Scientist: How does a small protein hold on to a surface that mixes oily side chains with charged ones, when burying a polar group without a partner costs energy? Our target is a Terrabacteria protein containing an Activator of Hsp90 ATPase homologue 1/2-like C-terminal domain, and we start from a 64-residue minibinder.

Target: MTSSPTIAIDQFFPYPPAHVWRALTDPGLLARWLMPNDFQLKVGHRFTFKGTPMPQVNFSGIVQCEVLNFEIERTLSYSWMDHSGENDLRSTVTWRLEPEGQGTHLFLEHSGFDPAHPLHQLSYRIMSGGWGRLVRQLAETLAADDNVPTSTDNK

Starting binder: MRKKARFSAAFLFFFLAFLENNGLEIDFKNFKIDSEIFRKVEESGLSKREKEDAREALEELREQ

Here is the predicted structure of the unmutated complex.
Amino acid sequence: MTSSPTIAIDQFFPYPPAHVWRALTDPGLLARWLMPNDFQLKVGHRFTFKGTPMPQVNFSGIVQCEVLNFEIERTLSYSWMDHSGENDLRSTVTWRLEPEGQGTHLFLEHSGFDPAHPLHQLSYRIMSGGWGRLVRQLAETLAADDNVPTSTDNK
Amino acid sequence: MRKKARFSAAFLFFFLAFLENNGLEIDFKNFKIDSEIFRKVEESGLSKREKEDAREALEELREQ
Repeated sequence: MTSSPTIAIDQFFPYPPAHVWRALTDPGLLARWLMPNDFQLKVGHRFTFKGTPMPQVNFSGIVQCEVLNFEIERTLSYSWMDHSGENDLRSTVTWRLEPEGQGTHLFLEHSGFDPAHPLHQLSYRIMSGGWGRLVRQLAETLAADDNVPTSTDNK
Repeated sequence: MRKKARFSAAFLFFFLAFLENNGLEIDFKNFKIDSEIFRKVEESGLSKREKEDAREALEELREQ
């Protein structure tokens, strides 16, 4: 309540935590619903998300990240940083998974917005909507992957 | 006068994905800010607040 605005989204998925965890930590699955990347599940690993370039607005599509901490099938945090001159976003993305019945309740928090920054309130509102849509795409990715796992795990 | 606030690269990704998922056709490679994208926002299923936010974002991006 006293902190800066934080994007917070939660969603139930009818899949075990291991299945949902794979969609958060496998680079191929991440690329299907979020962005192409070179993620590795290792504290201190630096990686990038590479979205679609938009040359007309000088947008490279690159977001720089670093894995901050994780607990397998429970939580994952990484920094979310890009540099656009004087208005860098220095933020943190945190995923949490809670078992619920035979499924999983996923929580997303994206924190680090500065309420005094003239564009961060607008960014907070638009990116909240964007994250909501991406979590729905995650659901679609999980449903499509249900019969073709990315590993030898047939759960 | 040149210290205008700018959006991050992460914002641009989320903004355009958000628009596309709400029915706007976005040609990312040839994206430009003109009367067509503003019209698409106004004709979209976005809420009144979302349309206002999208319009403000487009105006700021045009100056970036």

Colleague: Nothing here is measured; all structures and effects on binding are model predictions. Each candidate carries swaps in the binder and is compared with the template, the best design so far.

Scientist: First come p.Phe14Tyr and p.Lys29Arg. Phe14, in the binder's first helix, nestles among target Trp80, Met127, Gly130, Trp131 and Leu134, while loop residue Lys29 grazes target Gln56. Would they tighten or loosen the grip?

Colleague: Loosen it greatly, the model predicts, and no reliable pose emerges. Tyrosine's hydroxyl may be unwelcome in that oily pocket, though the swaps aren't separated.

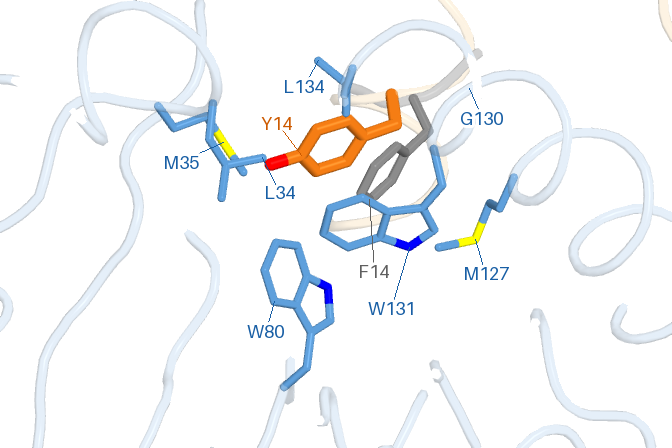
Binder p.Phe14Tyr on the template's pose near target Trp80 and Trp131, with the old side chain gray, the new orange and target residues blue. Dashes in these pictures mark polar contacts in a single prediction; only those that persist from model to model count as bonds in the text.

Scientist: Verdict on p.Ala5Val with p.Leu12Met? Loop residue Ala5 touches target Pro118, and first-helix Leu12 rests on target Val57 and Phe59.

Colleague: Neutral, as predicted, so the template stays. Val5 lies by target Asn58 and Gly85, with a backbone hydrogen bond to Glu86. Met12 keeps leucine's partners and adds target Met54, apparently an even trade of hydrophobic side chains.

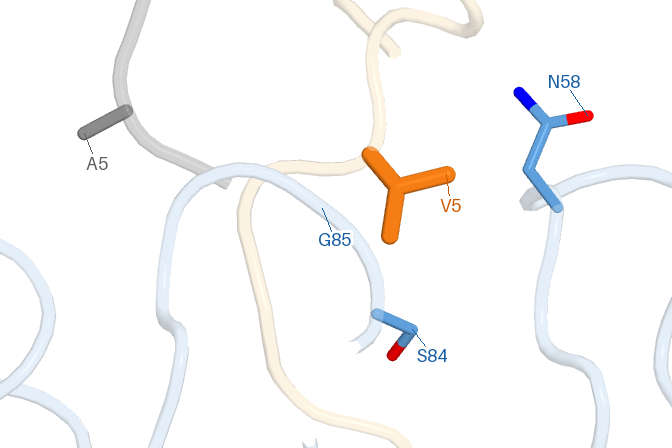
Binder p.Ala5Val near target Asn58 and Gly85, with the old binder laid onto the new pose.

Scientist: First-helix Phe15 leans on target Ile126, and third-helix Ala57 brushes target Leu122 and Ile126. Does p.Phe15Ile with p.Ala57Glu enhance affinity?

Colleague: No, predicted affinity is sharply diminished, with no dependable pose. Losing the broad ring could hurt, as could bringing a charge near those greasy residues.

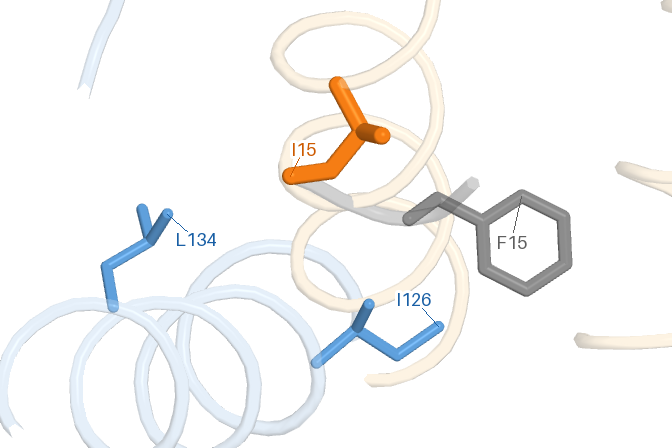
Binder p.Phe15Ile on the template's pose, with target Ile126 and Leu134.

Scientist: Quick sanity check on p.Phe14Tyr with p.Phe15Pro, changing the ring beside target Trp80 and the ring on target Ile126: gain, loss, or wash?

Colleague: A large predicted loss, and the binder can't be placed confidently. Proline lacks the amide hydrogen that a helix needs in mid-course, and the tyrosine remains suspect.

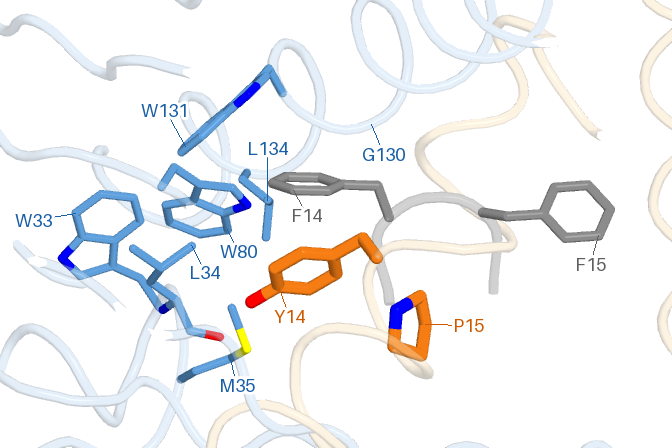
Binder p.Phe14Tyr and p.Phe15Pro on the template's pose, near target Trp80, Trp131 and Leu134.

Scientist: Loop residue Phe7 covers target Leu119 and Leu122, and third-helix Ala54 just reaches target Ile126. If p.Phe7Asp and p.Ala54Asn were the only differences, would binding remain the same?

Colleague: No, it is expected to fall steeply, and the pose is uncertain. Both swaps put polar groups by hydrophobic surface, probably giving up water for little return.

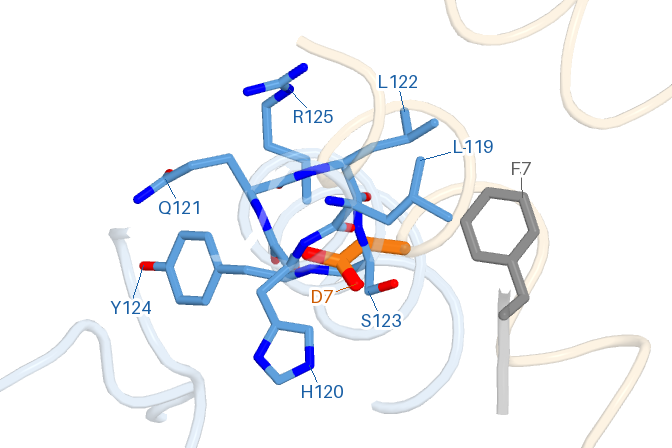
Binder p.Phe7Asp on the template's pose, near target Leu119 and Leu122.

Scientist: Tell me whether p.Ala5Ser with p.Ala9Val gains or loses affinity. In the binder's opening loop, Ala5 meets target Pro118, while Ala9 touches target Phe59 and hydrogen-bonds through its backbone to Asp82.

Colleague: Neither; computed affinity is about unchanged, and we keep the template. Ser5 makes a backbone bond to target Glu86. Val9 contacts target Phe59, Gly61, Asp82 and Ser84 but drops its backbone bond, so the changes may cancel.

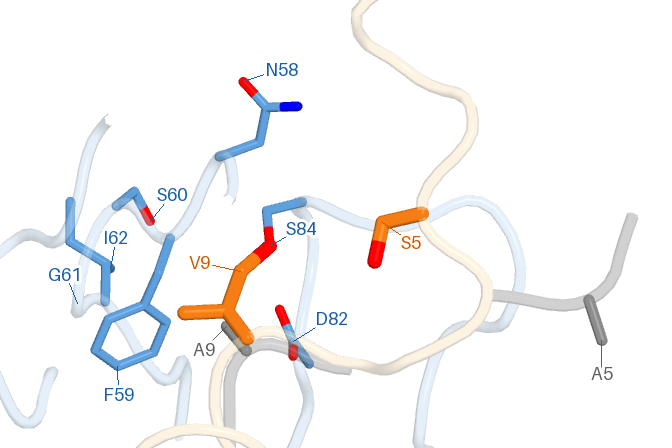
Binder p.Ala9Val and p.Ala5Ser, with target Phe59, Gly61, Asp82 and Ser84.

Scientist: Loop residue Arg6 skims target Asn87, His117 and Leu119. Third-helix Asp53 lies against target Leu122 and Ile126 and forms a salt bridge with Arg125. Would p.Arg6Ile with p.Asp53Tyr tighten or loosen the grip?

Colleague: Loosen it, by prediction, leaving no trustworthy pose. Tyrosine can't replace the charge pairing, which is one plausible cause.

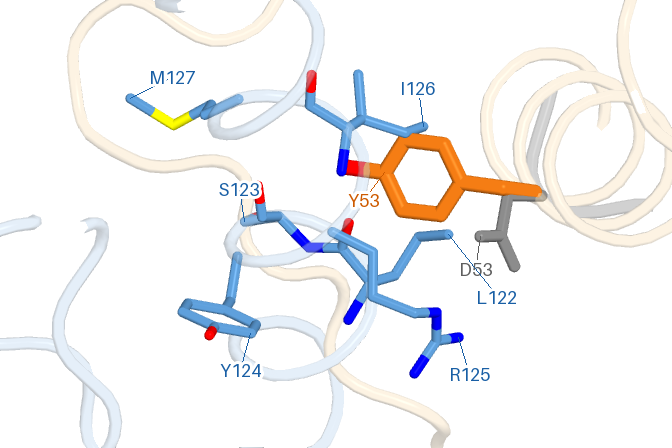
Binder p.Asp53Tyr on the template's pose, near target Leu122, Arg125 and Ile126.

Scientist: Verdict on p.Ala17Leu alone? Ala17 is in the first helix and has no consistent target contact.

Colleague: Beneficial in the model, and it becomes the template. Leu17 reaches target Arg133 and Leu134, likely filling space that a methyl group leaves empty. Binder Phe18 also gains contact with target Ile126, and binder Asn21 hydrogen-bonds to target Arg136.

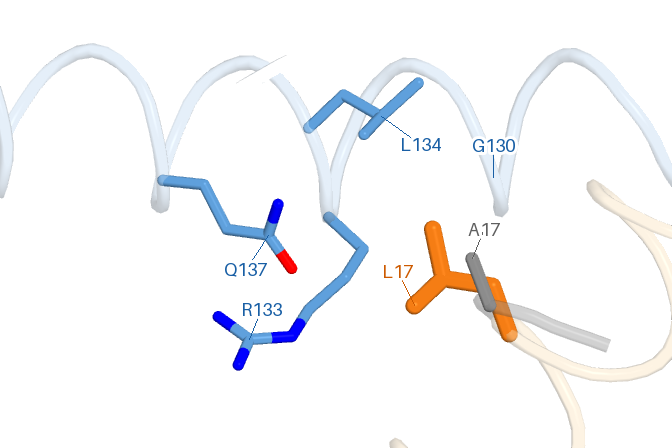
Binder p.Ala17Leu, with target Gly130, Arg133, Leu134 and Gln137.

Scientist: In that helix, Ala10 sits against target Trp80, and Asn21 touches target Arg133 besides bonding to Arg136. Does p.Ala10Ser with p.Asn21Asp enhance affinity?

Colleague: Yes, predicted affinity is enhanced, and both carry forward. Ser10 hydrogen-bonds to target Trp80 and Asp82, while Asp21 forms salt bridges with both arginines. Each seems to supply a matching polar partner at little change in size, though I can't divide the credit.

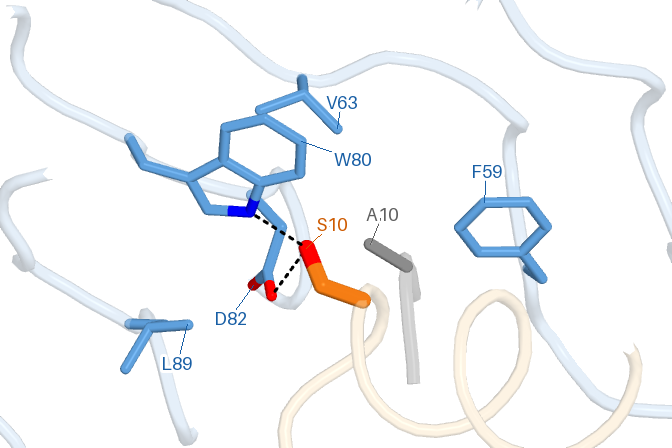
Binder p.Ala10Ser, with target Trp80 and Asp82 among its neighbours.

Scientist: Quick check on p.Ser10Ile with p.Phe15His, replacing that serine by target Trp80 and Asp82 and the ring on target Ile126: gain, loss, or wash?

Colleague: A heavy predicted loss. Ile10 touches target Met35, Val63, Trp80 and Asp82, but the hydrogen bonds vanish. His15 still meets target Ile126, while binder Phe18 no longer does. Extra contact probably can't repay stranded polar groups, and histidine is a less oily cover.

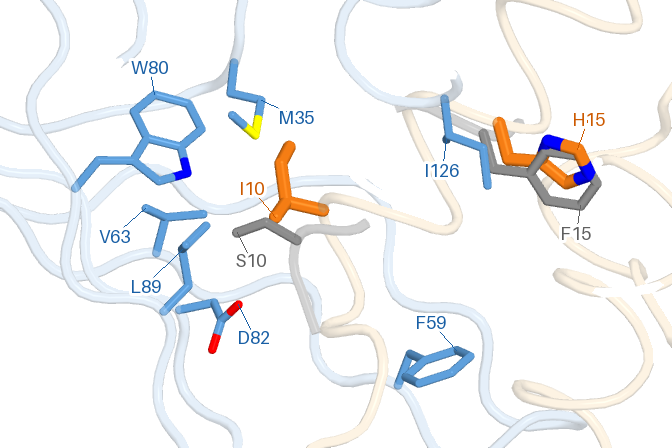
Binder p.Ser10Ile and p.Phe15His, with target Trp80, Asp82 and Ile126.

Scientist: First-helix Phe11 spans target Ser123, Ile126 and Met127, and loop residue Phe31 touches target Val57. With only p.Phe11Leu and p.Phe31Leu, would binding remain the same?

Colleague: No, it would decrease, the model says. Leu31 keeps target Val57, but Leu11 loses Met127. The opening loop gains bonds to target Glu86 while hydrophobic contacts slip elsewhere. Leucine may be too short at position 11.

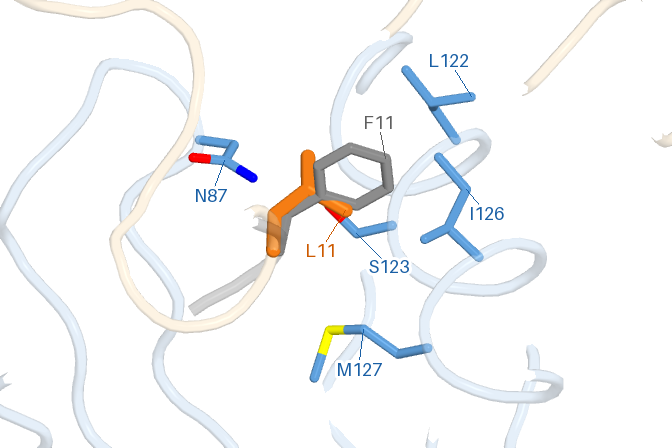
Binder p.Phe11Leu, with target Ser123, Ile126 and Met127.

Scientist: Tell me whether p.Phe14Ala with p.Phe18Asn gains or loses affinity. Phe14 fills the pocket by target Trp80 and Trp131, and Phe18, a turn along, lies on target Ile126 and Gly129.

Colleague: It loses predicted affinity. Ala14 reaches only target Ile126 and Met127. Asn18 hydrogen-bonds to the target backbone at Ile126 and Gly130, which apparently can't make up for removing both rings.

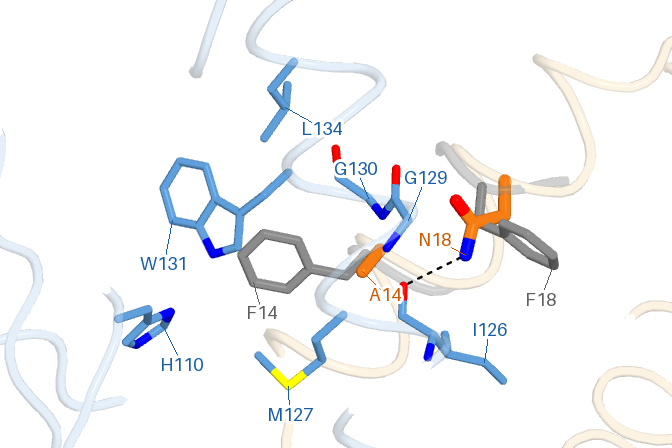
Binder p.Phe14Ala and p.Phe18Asn, with target Ile126, Met127, Gly130 and Trp131.

Scientist: First-helix Glu20 has a salt bridge with target Arg133, and Phe31 rests on target Val57. Would p.Glu20Asp with p.Phe31Arg tighten or loosen the grip?

Colleague: Loosen it, according to the model. Asp20 keeps the bridge, but Arg31 only grazes target Gln56. Binder Leu12 loses target Met54 and Val57, and binder Phe11 loses target Met127. Weaker hydrophobic packing may outweigh binder Lys4's new hydrogen bonds to the target.

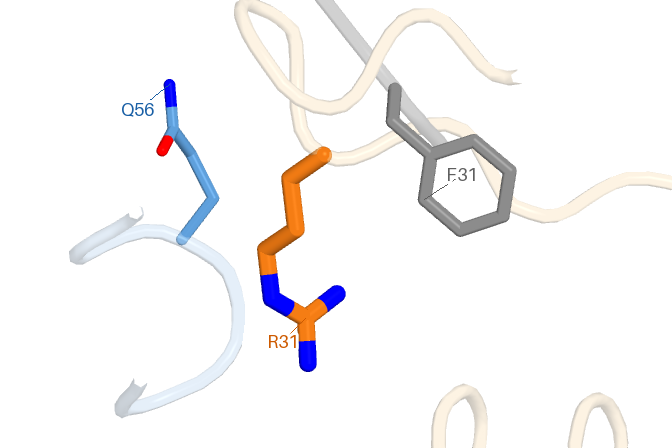
Binder p.Phe31Arg near target Gln56, with the old binder laid onto the new pose.

Scientist: Verdict on p.Asp21His with p.Asp53Asn? Asp21 pairs with target Arg133 and Arg136, and Asp53 with target Arg125.

Colleague: Strongly detrimental, in prediction. His21 merely touches target Arg133, and Asn53 hydrogen-bonds to target Arg125. Both lose their salt bridges, suggesting that negative charge matters at one or both positions.

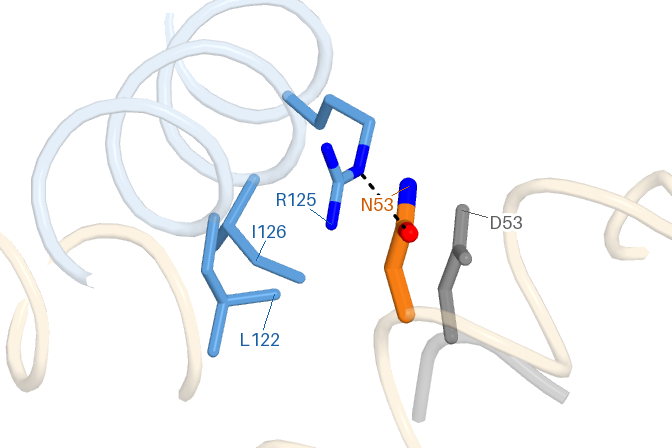
Binder p.Asp53Asn, with target Leu122, Arg125 and Ile126.

Scientist: In the binder's loops, Ser8 hydrogen-bonds to target Asp82 and touches Leu89, while Phe28 lies on target Met54. Does p.Ser8Pro with p.Phe28Lys enhance affinity?

Colleague: Yes, modelled affinity is enhanced, and this is the new template. Pro8 only brushes target Asp82 and Asn87, Lys28 lies along target Thr52 and Met54, and binder Arg6 gains a salt bridge to target Glu86. The contacts don't clearly explain the gain; proline may stiffen the approach to the helix.

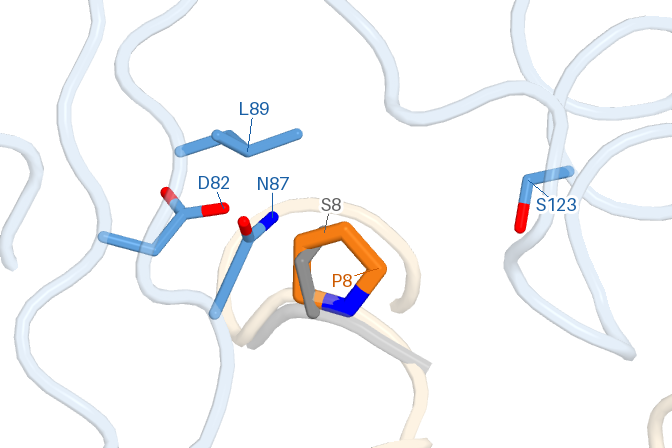
Binder p.Ser8Pro, with target Asp82, Asn87 and Leu89.

Scientist: Quick check on p.Pro8Lys with p.Phe14Leu, changing that lightly touching proline and the ring between target Trp80 and Trp131: gain, loss, or wash?

Colleague: A large computed loss. Leu14 keeps target Met127, Gly130 and Trp131 but loses Trp80 and Leu134. Lys8 makes only glancing contacts, and binder Arg6 loses its salt bridge. An underfilled pocket and a looser loop could both contribute.

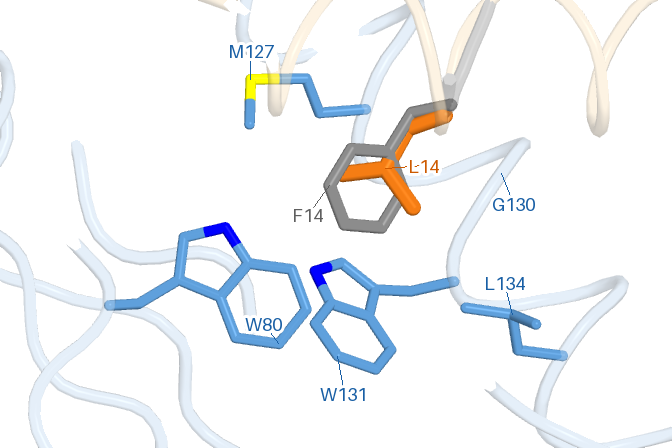
Binder p.Phe14Leu, with target Trp80, Met127, Gly130, Trp131 and Leu134.

Scientist: In the first helix, Leu12 contacts target Met54, Val57 and Phe59, and Leu16 contacts target Met54. With only p.Leu12Pro and p.Leu16Val, would binding remain the same?

Colleague: No, it is predicted to increase, so both join the template. Pro12 and Val16 keep those partners, binder Ala5 gains target Leu119, and binder Leu61 gains target Val57. Smaller side chains may let the binder settle closer. Proline is also easier to accommodate in a helix's first turn than farther along.

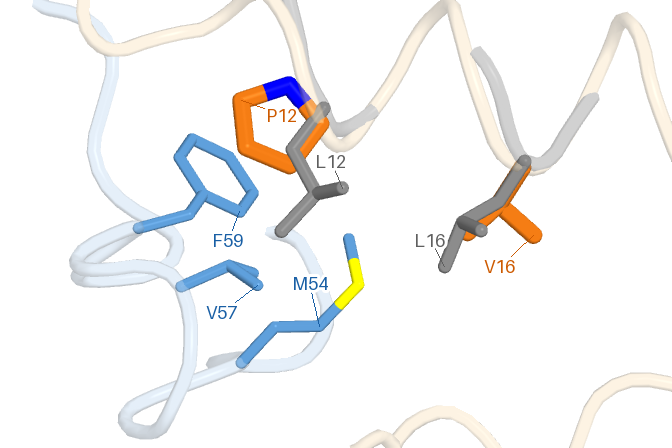
Binder p.Leu12Pro and p.Leu16Val, with target Met54, Val57 and Phe59.

Scientist: Tell me whether p.Phe13Tyr with p.Phe14Leu gains or loses affinity. First-helix Phe13 meets target Leu34, Met35, Phe59 and Leu134, and Phe14 meets target Trp80, Met127, Gly130 and Trp131.

Colleague: It loses affinity in the model. Tyr13 keeps most of its packing and hydrogen-bonds to the backbone of target Leu34, but Leu14 again misses target Trp80. That recurring gap suggests the pocket prefers phenylalanine, although position 14 never changes alone.

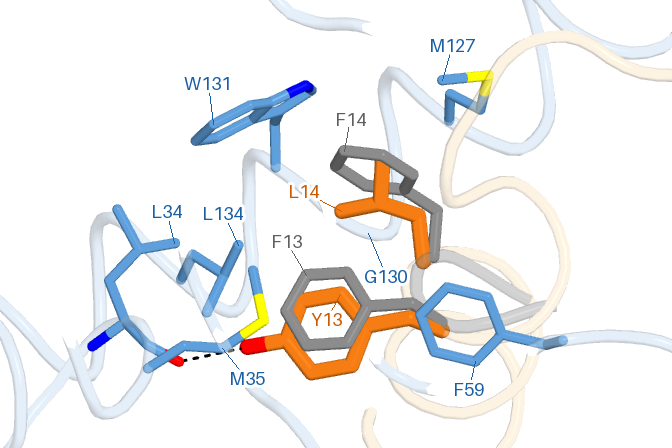
Binder p.Phe14Leu and p.Phe13Tyr, with target Leu34, Met35, Phe59 and Trp131.

Scientist: Phe7 covers target Leu119 and Leu122, and Val16 touches target Met54. Would p.Phe7Tyr with p.Val16Ala tighten or loosen the grip?

Colleague: Loosen it, the prediction says. Tyr7 leaves the leucines for target His120 as the loop's contacts rearrange, and Ala16 hardly reaches target Met54. Both plausibly give up useful hydrophobic cover.

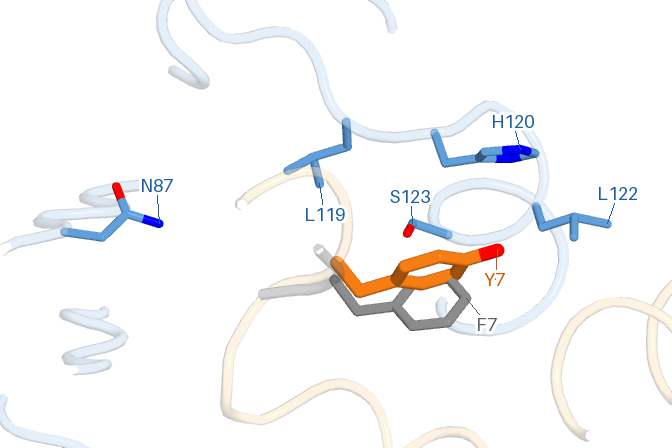
Binder p.Phe7Tyr, with target Leu119, His120 and Leu122.

Scientist: Which design comes out best overall?

Colleague: The template carrying p.Ser8Pro, p.Ala10Ser, p.Leu12Pro, p.Leu16Val, p.Ala17Leu, p.Asn21Asp and p.Phe28Lys. It is predicted to bind far better than the start, with a confidently modelled interface.

Final binder: MRKKARFPASFPFFFVLFLEDNGLEIDKKNFKIDSEIFRKVEESGLSKREKEDAREALEELREQ

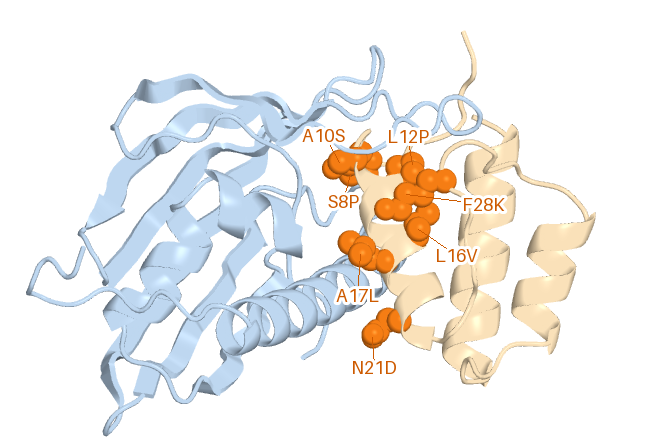
The whole final complex, with the target pale blue, the binder pale orange and side chains that differ from the start as orange spheres.

Scientist: So what does this target want from a binder?

Colleague: The predictions favor an aromatic core on the first helix: Phe14 by target Trp80 and Trp131, Phe13 by target Met35 and Phe59, and Phe11, Phe15 and Phe18 around target Ile126. Binder Phe7 and Phe31 cover the flanking hydrophobic patches. Leucine at binder position 17 reaches target Leu134, and it is the only gain isolated to a single swap.

Around that core, they favor a small hydrogen-bonding serine at binder position 10, facing target Trp80 and Asp82, and aspartates at 21 and 53, facing the target's arginines. Proline suits binder positions 8 and 12, with valine at 16 and lysine at 28, though these arrive in pairs. The paired swaps also suggest what to avoid: shrinking the core rings or making them more polar, putting proline in mid-helix, and trading the salt bridges or Ser10's hydrogen bonds for bulk.